# Antibody substitutions against a hemerythrin HHE cation-binding protein

The target is a hemerythrin HHE cation-binding protein from Pseudomonadota, possibly a single domain of it: MKRSPVLLTLSREHHRALVLALRIARCHDGAGQAALRHSVPRIFRDELVPHFQEEEQGVLPQLVMAGESALVQRTLEEHRQMRDLVARLESGDLSSLKPFAILLKAHIQFEERELFATAQAVLPSHYLDQHD

The starting binder is an antibody Fv with a heavy and a light chain: VH: DVQLQESGPSLVKPSQTLSLTCSVTGDSVTSFQWSWIRKFPGNRLEYMGYVHYNGKTKYNPSLKSRISITRDTSKNQYYLDLNSVTTEDTATYYCANIDGDYWGQGTLVTVSA VL: DIVLTQSPATLSVTPGNSVSLSCRASQSVYNYLHWYQQKSHESPRLLIKAASELMSGIPSRFSGSGSGTDFTLSINSVETEDFGMYFCQQYLSDPWTFGGGTKLEIK

Predicted starting complex, target first:
Amino acid sequence: MKRSPVLLTLSREHHRALVLALRIARCHDGAGQAALRHSVPRIFRDELVPHFQEEEQGVLPQLVMAGESALVQRTLEEHRQMRDLVARLESGDLSSLKPFAILLKAHIQFEERELFATAQAVLPSHYLDQHD
Amino acid sequence: DVQLQESGPSLVKPSQTLSLTCSVTGDSVTSFQWSWIRKFPGNRLEYMGYVHYNGKTKYNPSLKSRISITRDTSKNQYYLDLNSVTTEDTATYYCANIDGDYWGQGTLVTVSA
Amino acid sequence: DIVLTQSPATLSVTPGNSVSLSCRASQSVYNYLHWYQQKSHESPRLLIKAASELMSGIPSRFSGSGSGTDFTLSINSVETEDFGMYFCQQYLSDPWTFGGGTKLEIK
Repeated sequence: MKRSPVLLTLSREHHRALVLALRIARCHDGAGQAALRHSVPRIFRDELVPHFQEEEQGVLPQLVMAGESALVQRTLEEHRQMRDLVARLESGDLSSLKPFAILLKAHIQFEERELFATAQAVLPSHYLDQHD
Repeated sequence: DVQLQESGPSLVKPSQTLSLTCSVTGDSVTSFQWSWIRKFPGNRLEYMGYVHYNGKTKYNPSLKSRISITRDTSKNQYYLDLNSVTTEDTATYYCANIDGDYWGQGTLVTVSA
Repeated sequence: DIVLTQSPATLSVTPGNSVSLSCRASQSVYNYLHWYQQKSHESPRLLIKAASELMSGIPSRFSGSGSGTDFTLSINSVETEDFGMYFCQQYLSDPWTFGGGTKLEIK
């Protein structure tokens, strides 16, 4: 089924996030990892944090009111875990790169397959059909 | 504006079913998601349960075998049934929407022999 | 269940002074927290939704702050109509729960 405007906007942002996860997963050398230490937190702050905030301020409260608290709590916990991993990366812990990439990819798959699919099915059309 | 009014017995005997009605005026009972809340002596508030847009009910686990929340759109009302009451169920009972911005006045129900 | 601990249990204040009421959650509720006022012989009244959003018709002397586990309701320059009970309530985790309340009374 075609996704509503609210969910389609969020879903389109997932492509760039998947590209980031792949870049991290393919990086095996120290120079590349040192470069990612600087670029990943910047991309996270500029692109992923606003994406998380839009979900946290919009669709997640709507899902709580629709009885989907378990999906909402999982989403919020995964957002927290990614924020923590990026903070560790910023402090110099390069061992955070792989866990972050794994979690980011799995999180996007969870959002597409479960969170957004559920939102499309249970949320009222007056919310889902909003623009911007 | 939306107004809620609880109605039902003020006295119920132990082991009986407590049945309350919330009458909604000013909008349709289908326009909101609904809850029942009670306030015990000593000012403790407890969510008893609620119904969401998708028709799912959520009941407080302490009550889930005893509680039922239903609605009747033709009468613009929703209901609480609480089975097998004890004196510990003595409280003021409120109907409210789940957002918390509309409340009834509350009705005191005493459970005693 | 998420336990909400409100402190103090009773707060005595002279009208005109400012107060802060505390609500602490046993685990993070993010910003999924409401504040209610309940005066004697009245129903609860929603003051603040989502930790910090002041409801329409509530005086601007009320404000809410905090997120996660620590939340504060502030009343700047308390008026006589503000005396009564104040409850916090979380709506993130089932079952939804209330704090034990803070009684605001005249000193």

The site on the target is mostly helical. It centers on Val64, Met65 and Ala66, continues through the loop residue Gly67 to Ser69, Gln73 and Leu76, and includes Val122 and Pro124 from later in the chain.

Antibody residues are marked heavy or light and numbered sequentially along each chain. All structures and binding effects here are computed, and none has been measured. Each candidate is compared with its parent, the best design up to that point.

## Light Y32W

Light Tyr32, in CDR-L1, rests against the target's Val64 and Leu76. What does tryptophan do here?

Result: The candidate comes out far behind in the prediction, and the parent stays. The complex cannot be modelled with confidence, so new contacts are unknown. The larger ring may not fit this hydrophobic patch.

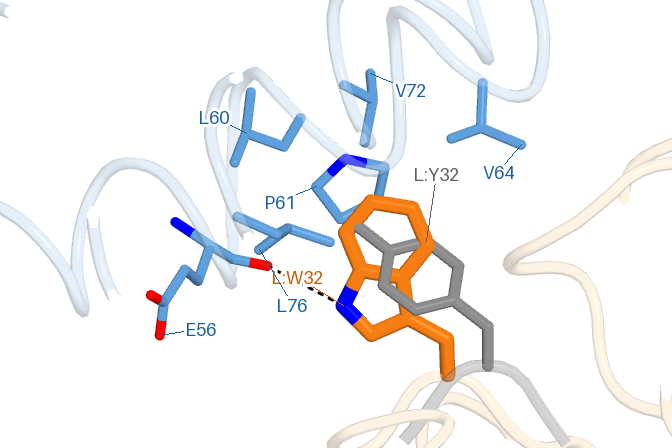
Light Y32W near the target's Val64 and Leu76, with the old side chain gray, the new one orange and target residues blue. These views use one predicted model apiece and draw its polar contacts as dashes; only those that persist from model to model count as bonds in the text.

## Heavy H52G

Heavy His52, in CDR-H2, hydrogen-bonds to the target's Met65 backbone and lies along Met65, Ala66 and Gly67. What happens with glycine?

Result: The modelled interaction gets weaker, so histidine stays. Gly52 makes no lasting contact, although light Asp94 gains a hydrogen bond to the target's Ser69. Removing the side chain probably leaves the end of the helix uncovered.

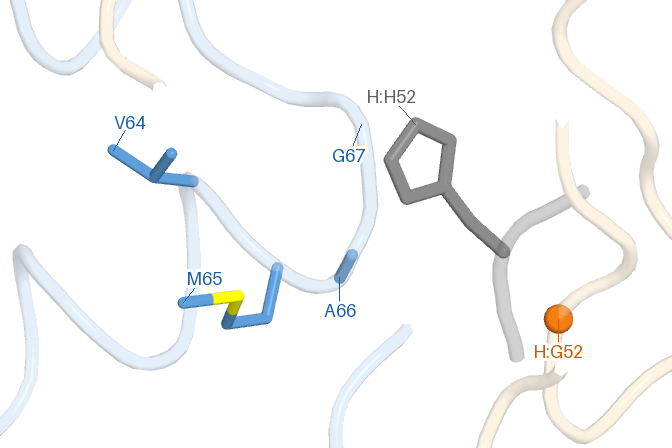
Heavy H52G beside the target's Met65, Ala66 and Gly67.

## Heavy H52Y + D99E

Heavy His52 covers the target's Met65 to Gly67, while heavy Asp99, in CDR-H3, only grazes Met65. How do tyrosine and glutamate fare together?

Result: The pair comes out far ahead in the prediction and becomes the parent. Tyr52 covers the same stretch without the hydrogen bond, Glu99 still only grazes Met65, and light Tyr91 gains contact with the target's Val64. A broader ring may suit this surface, but neither substitution is tested alone.

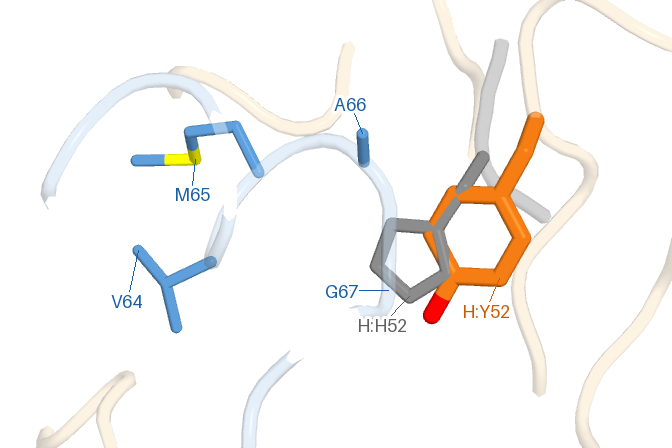
Heavy H52Y with the target's Val64, Met65, Ala66 and Gly67.

## Light Y30I

Light Tyr30, in CDR-L1, leans on the target's Leu76. How does isoleucine compare?

Result: The substitution is predicted to be very harmful and is dropped. Ile30 still touches Leu76, so the contacts do not explain the loss.

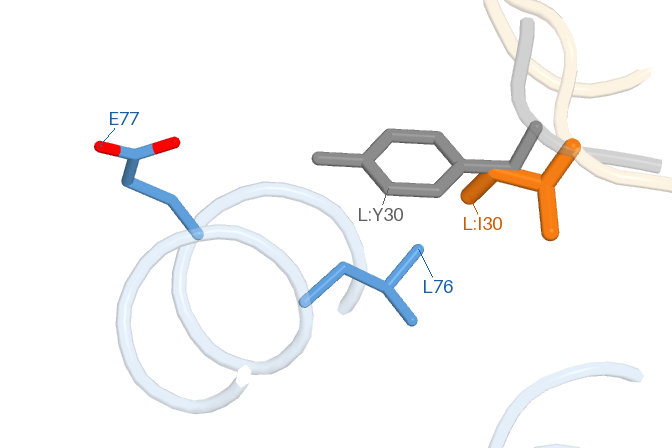
Light Y30I near the target's Leu76 and Glu77.

## Light Y32I

Light Tyr32 spans the target's Val64 and Leu76. What changes with isoleucine in its place?

Result: The modelled interaction gets much weaker, and tyrosine stays. Ile32 hardly reaches either residue. With tryptophan also faring poorly, this patch seems to call for tyrosine's size and shape, beyond simple hydrophobicity.

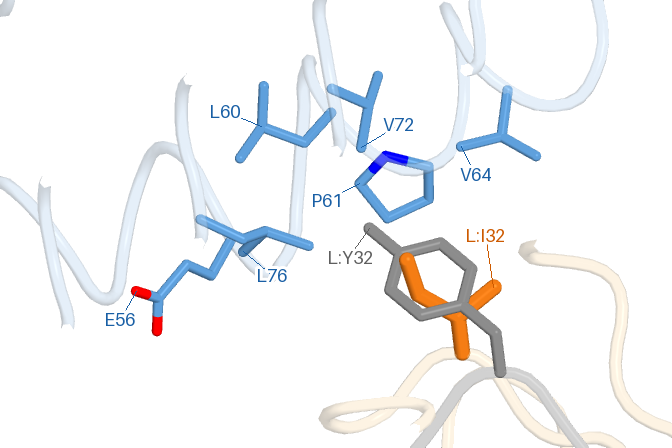
Light Y32I facing the target's Val64, Val72 and Leu76.

## Heavy Y52M

Heavy Tyr52 lies across the target's Met65, Ala66 and Gly67. What is the effect of methionine?

Result: This candidate falls far behind its parent in the prediction and is set aside. Met52 touches only Ala66. A narrow, flexible chain probably cannot cover the stretch as a flat ring does.

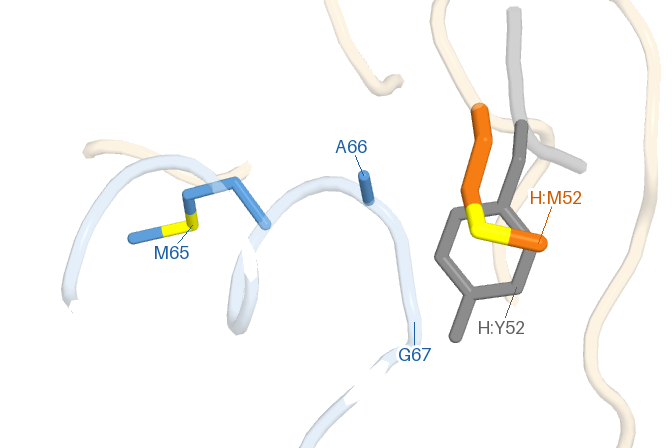
Heavy Y52M beside the target's Met65, Ala66 and Gly67.

## Heavy E99M + light Y32W

Heavy Glu99 brushes the target's Met65, and light Tyr32 meets Val64 and Leu76. How do methionine and tryptophan perform at these positions?

Result: Together they are predicted to be very harmful, and neither is kept. No reliable arrangement of the complex emerges. Light Y32W had that effect alone on the starting design, so it may be responsible, and the role of heavy Met99 is unknown.

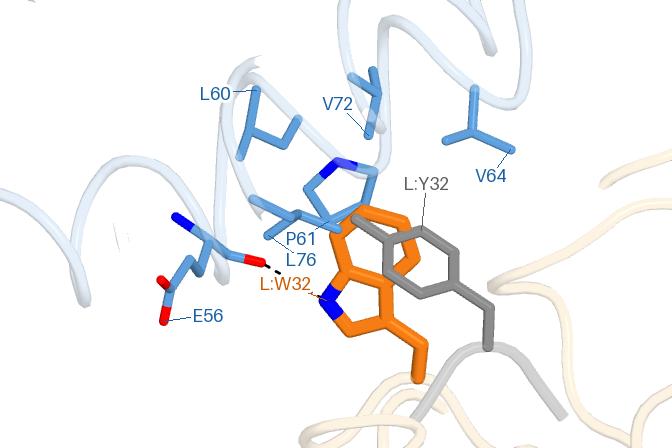
Light Y32W near the target's Pro61, Val64 and Leu76.

## Heavy I98Y

Heavy Ile98, in CDR-H3, sits against the target's Met65. What follows from a change to tyrosine?

Result: A much weaker modelled interaction leaves the parent in place. Tyr98 still meets Met65, and heavy Gln33 now presses against it too, but light Tyr91 loses the target's Val64. The ring may crowd the space around Met65.

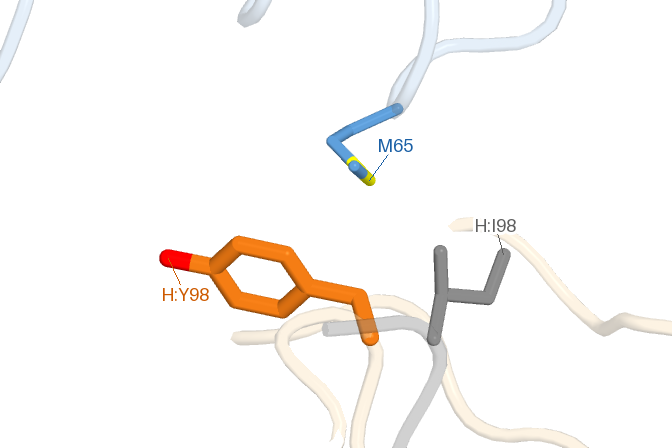
Heavy I98Y next to the target's Met65.

## Light Y30I + Y32L

Light Tyr30 and Tyr32 both contact the target's Leu76, and Tyr32 also meets Val64. What if they become isoleucine and leucine?

Result: The prediction puts this candidate far behind, so both tyrosines stay. Ile30 keeps Leu76, while Leu32 touches the target's Pro61 and Val64 but not Leu76. Heavy Tyr52 loses Met65, light Tyr91 loses Val64 and light Leu92 loses Gln73, suggesting a shift across the interface. Y30I is already very unfavorable alone, so leucine's share is unclear.

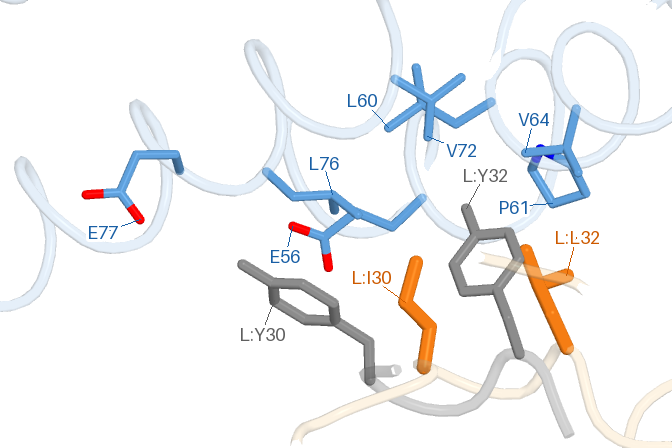
Light Y30I + Y32L with the target's Pro61, Val64 and Leu76.

## Heavy Q33Y

Heavy Gln33, in CDR-H1, hydrogen-bonds to the backbone of the target's Met65. How does tyrosine behave here?

Result: The modelled interaction weakens greatly, and the parent is unchanged. Tyr33 rests on Met65 without the hydrogen bond. Light Tyr32 gains the target's Pro61, while light Tyr91 loses Val64. Bulk may be a poor replacement for a polar link to the backbone.

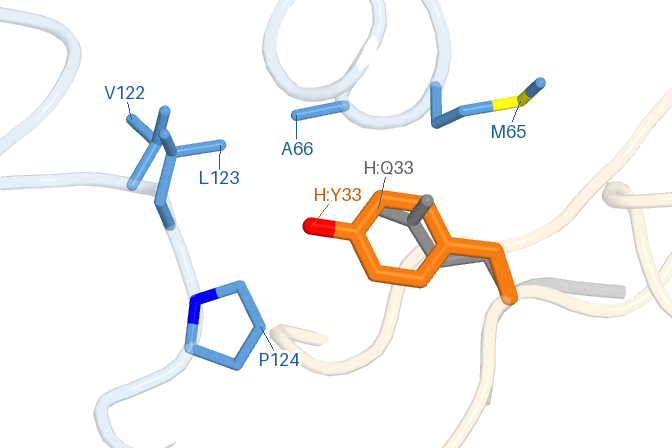
Heavy Q33Y near the target's Met65, Ala66 and Val122.

## Heavy Q33F

Heavy Gln33 still holds its hydrogen bond to the target's Met65 backbone. What does phenylalanine do instead?

Result: It is predicted to be very harmful and is not kept. Phe33 contacts Met65 and Ala66, but its side chain cannot hydrogen-bond, and light Tyr91 again loses Val64. The similar outcomes of both rings suggest that tyrosine's hydroxyl is not the problem.

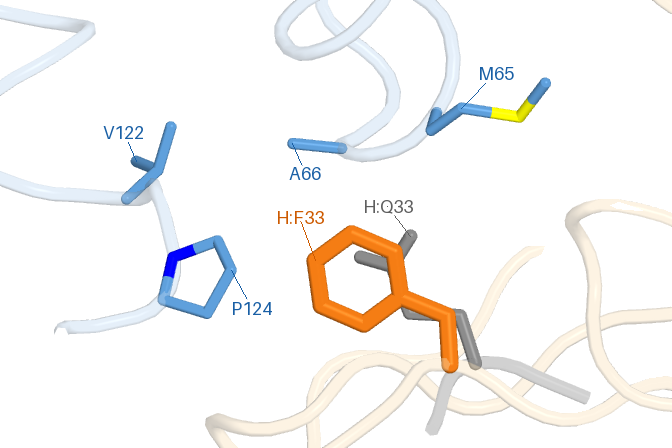
Heavy Q33F near the target's Met65, Ala66 and Pro124.

## Heavy Y53W

Heavy Tyr53, in CDR-H2, rests on the target's Pro124. How does tryptophan compare?

Result: The candidate comes out behind in the prediction, so tyrosine remains. Trp53 trades Pro124 for contact with Val122 and a hydrogen bond to its backbone. The ring's contact with proline may be worth more than the new bond.

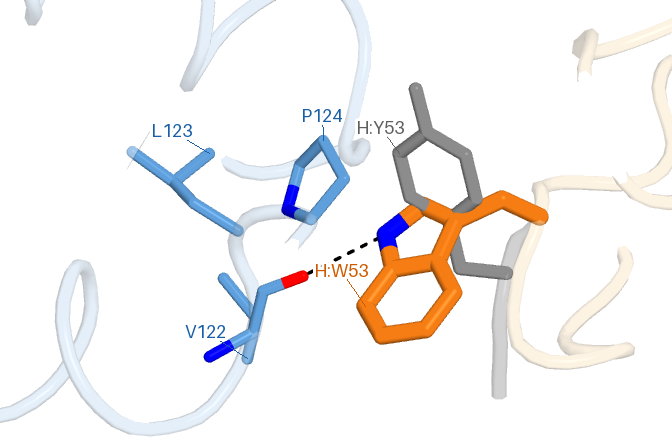
Heavy Y53W with the target's Val122, Leu123 and Pro124.

## Heavy I98N

Heavy Ile98 makes nonpolar contact with the target's Met65. What happens with asparagine?

Result: The modelled interaction gets stronger, and this candidate becomes the parent. Asn98 hydrogen-bonds to the Met65 backbone, and heavy Gln33 gains contact with the target's Ala66. A compact amide probably offers the backbone a polar partner without tyrosine's bulk.

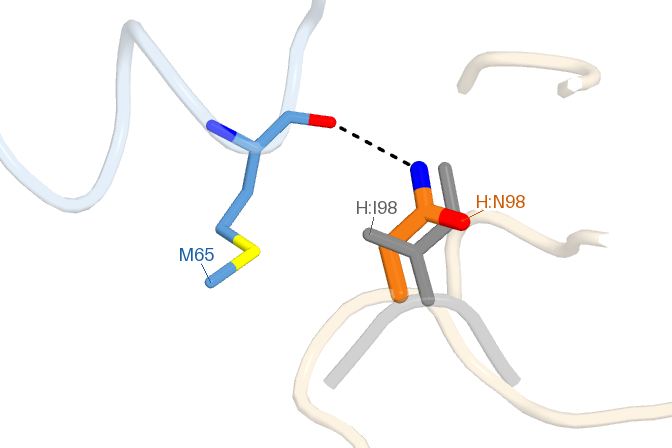
Heavy I98N next to the target's Met65.

## Heavy Q33S

In this parent, heavy Gln33 hydrogen-bonds to the target's Met65 backbone and touches Ala66. What is the effect of serine?

Result: The substitution is predicted to be helpful and is carried forward. Ser33 keeps the hydrogen bond, heavy Tyr53 gains Met65 and Ala66, and heavy Glu99 settles against Met65. Meanwhile heavy Asn98 loses its hydrogen bond and light Tyr91 loses Val64. Unlike the rings tried here, serine may preserve the polar link while letting its neighbors move closer.

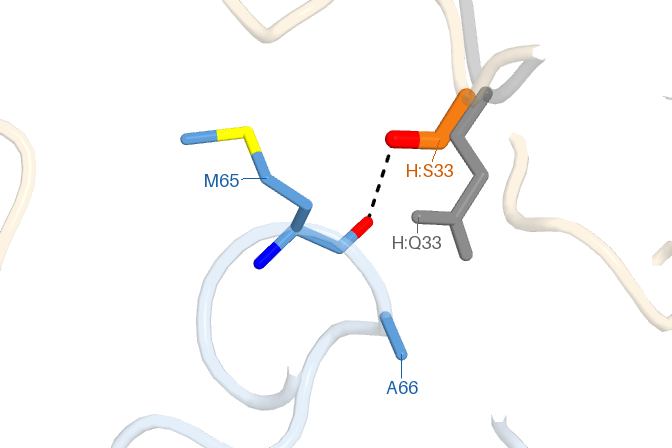
Heavy Q33S beside the target's Met65 and Ala66.

## Light L92A

Light Leu92, in CDR-L3, contacts the target's Gln73 and hydrogen-bonds through its own backbone to Ser69. What changes with alanine?

Result: The prediction places it behind the parent, and leucine stays. The Ala92 backbone bonds to Gln73 instead, while light Tyr32 gains the target's Pro61 and light Tyr91 regains Val64. These gains apparently do not offset losing leucine's side-chain contact and the Ser69 bond.

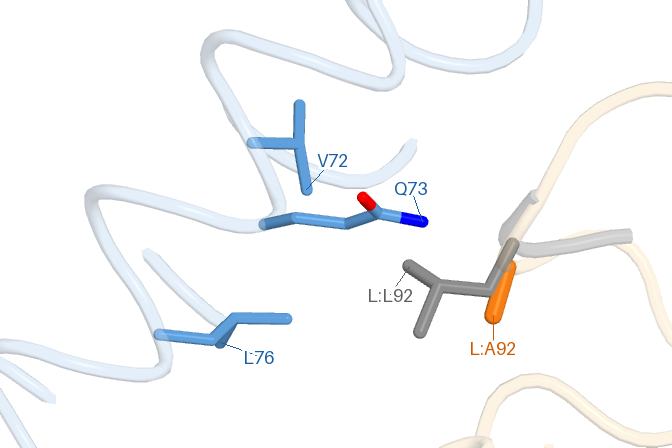
Light L92A near the target's Val72, Gln73 and Leu76.

## Heavy Y52F + N98A

Heavy Tyr52 covers the target's Met65, Ala66 and Gly67, while heavy Asn98 now only skims Met65. How do phenylalanine and alanine fare together?

Result: The modelled interaction gets weaker, and neither is kept. Phe52 covers the same residues and Ala98 still skims Met65, so the contacts offer no explanation. Both substitutions remove a polar group, but their effects cannot be separated.

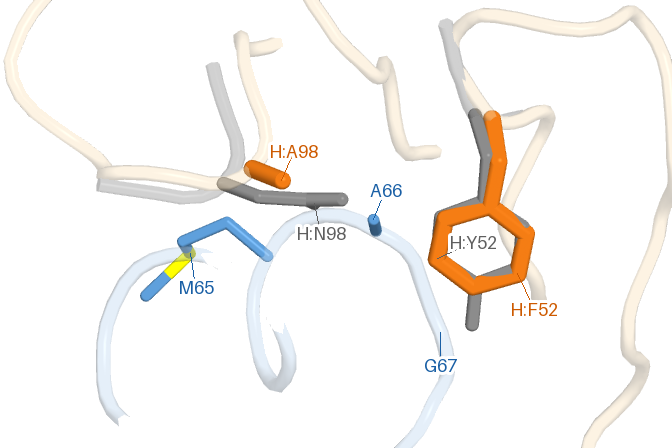
Heavy Y52F + N98A with the target's Met65, Ala66 and Gly67.

## The final design

The best design carries heavy Q33S + H52Y + I98N + D99E, with the light chain unchanged. It comes out far ahead of the start in the prediction, and its interface is modelled with confidence.

Its sequence is: VH: DVQLQESGPSLVKPSQTLSLTCSVTGDSVTSFSWSWIRKFPGNRLEYMGYVYYNGKTKYNPSLKSRISITRDTSKNQYYLDLNSVTTEDTATYYCANNEGDYWGQGTLVTVSA VL: DIVLTQSPATLSVTPGNSVSLSCRASQSVYNYLHWYQQKSHESPRLLIKAASELMSGIPSRFSGSGSGTDFTLSINSVETEDFGMYFCQQYLSDPWTFGGGTKLEIK

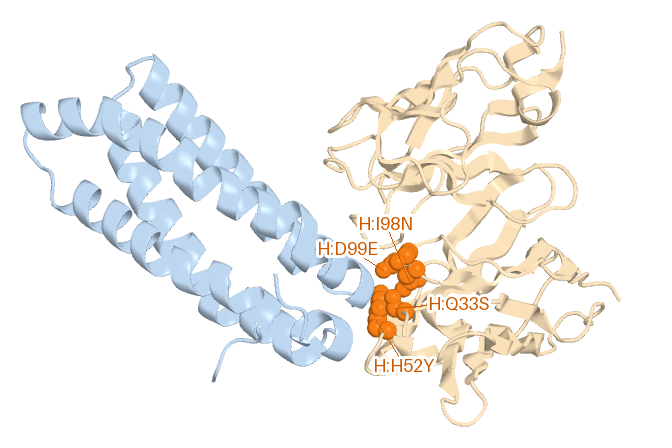
The whole final complex, with the target pale blue, the binder pale orange and the side chains of heavy Q33S + H52Y + I98N + D99E as orange spheres.

## What does this target want from a binder?

The target's Met65 is the hub of the modelled interface, surrounded by heavy Tyr52, Tyr53 and Glu99 and light Tyr91 and Trp96. The predictions favor a small hydrogen-bonding side chain at heavy 33 to meet its backbone. They also favor compact, polar asparagine at heavy 98, although its own hydrogen bond does not persist.

Broad rings are favored on either side. Heavy Tyr52, which arrives together with Glu99, covers Met65 to Gly67, and heavy Tyr53 reaches Pro124. Light Tyr30 and Tyr32 cover the hydrophobic patch of Val64, Val72 and Leu76, with light Leu92 linking to Ser69 and Gln73.

The predictions argue against aromatic bulk at heavy 33 or 98, tryptophan at light 32 or heavy 53, aliphatic replacements for the CDR-L1 tyrosines, glycine or methionine at heavy 52, and alanine at light 92.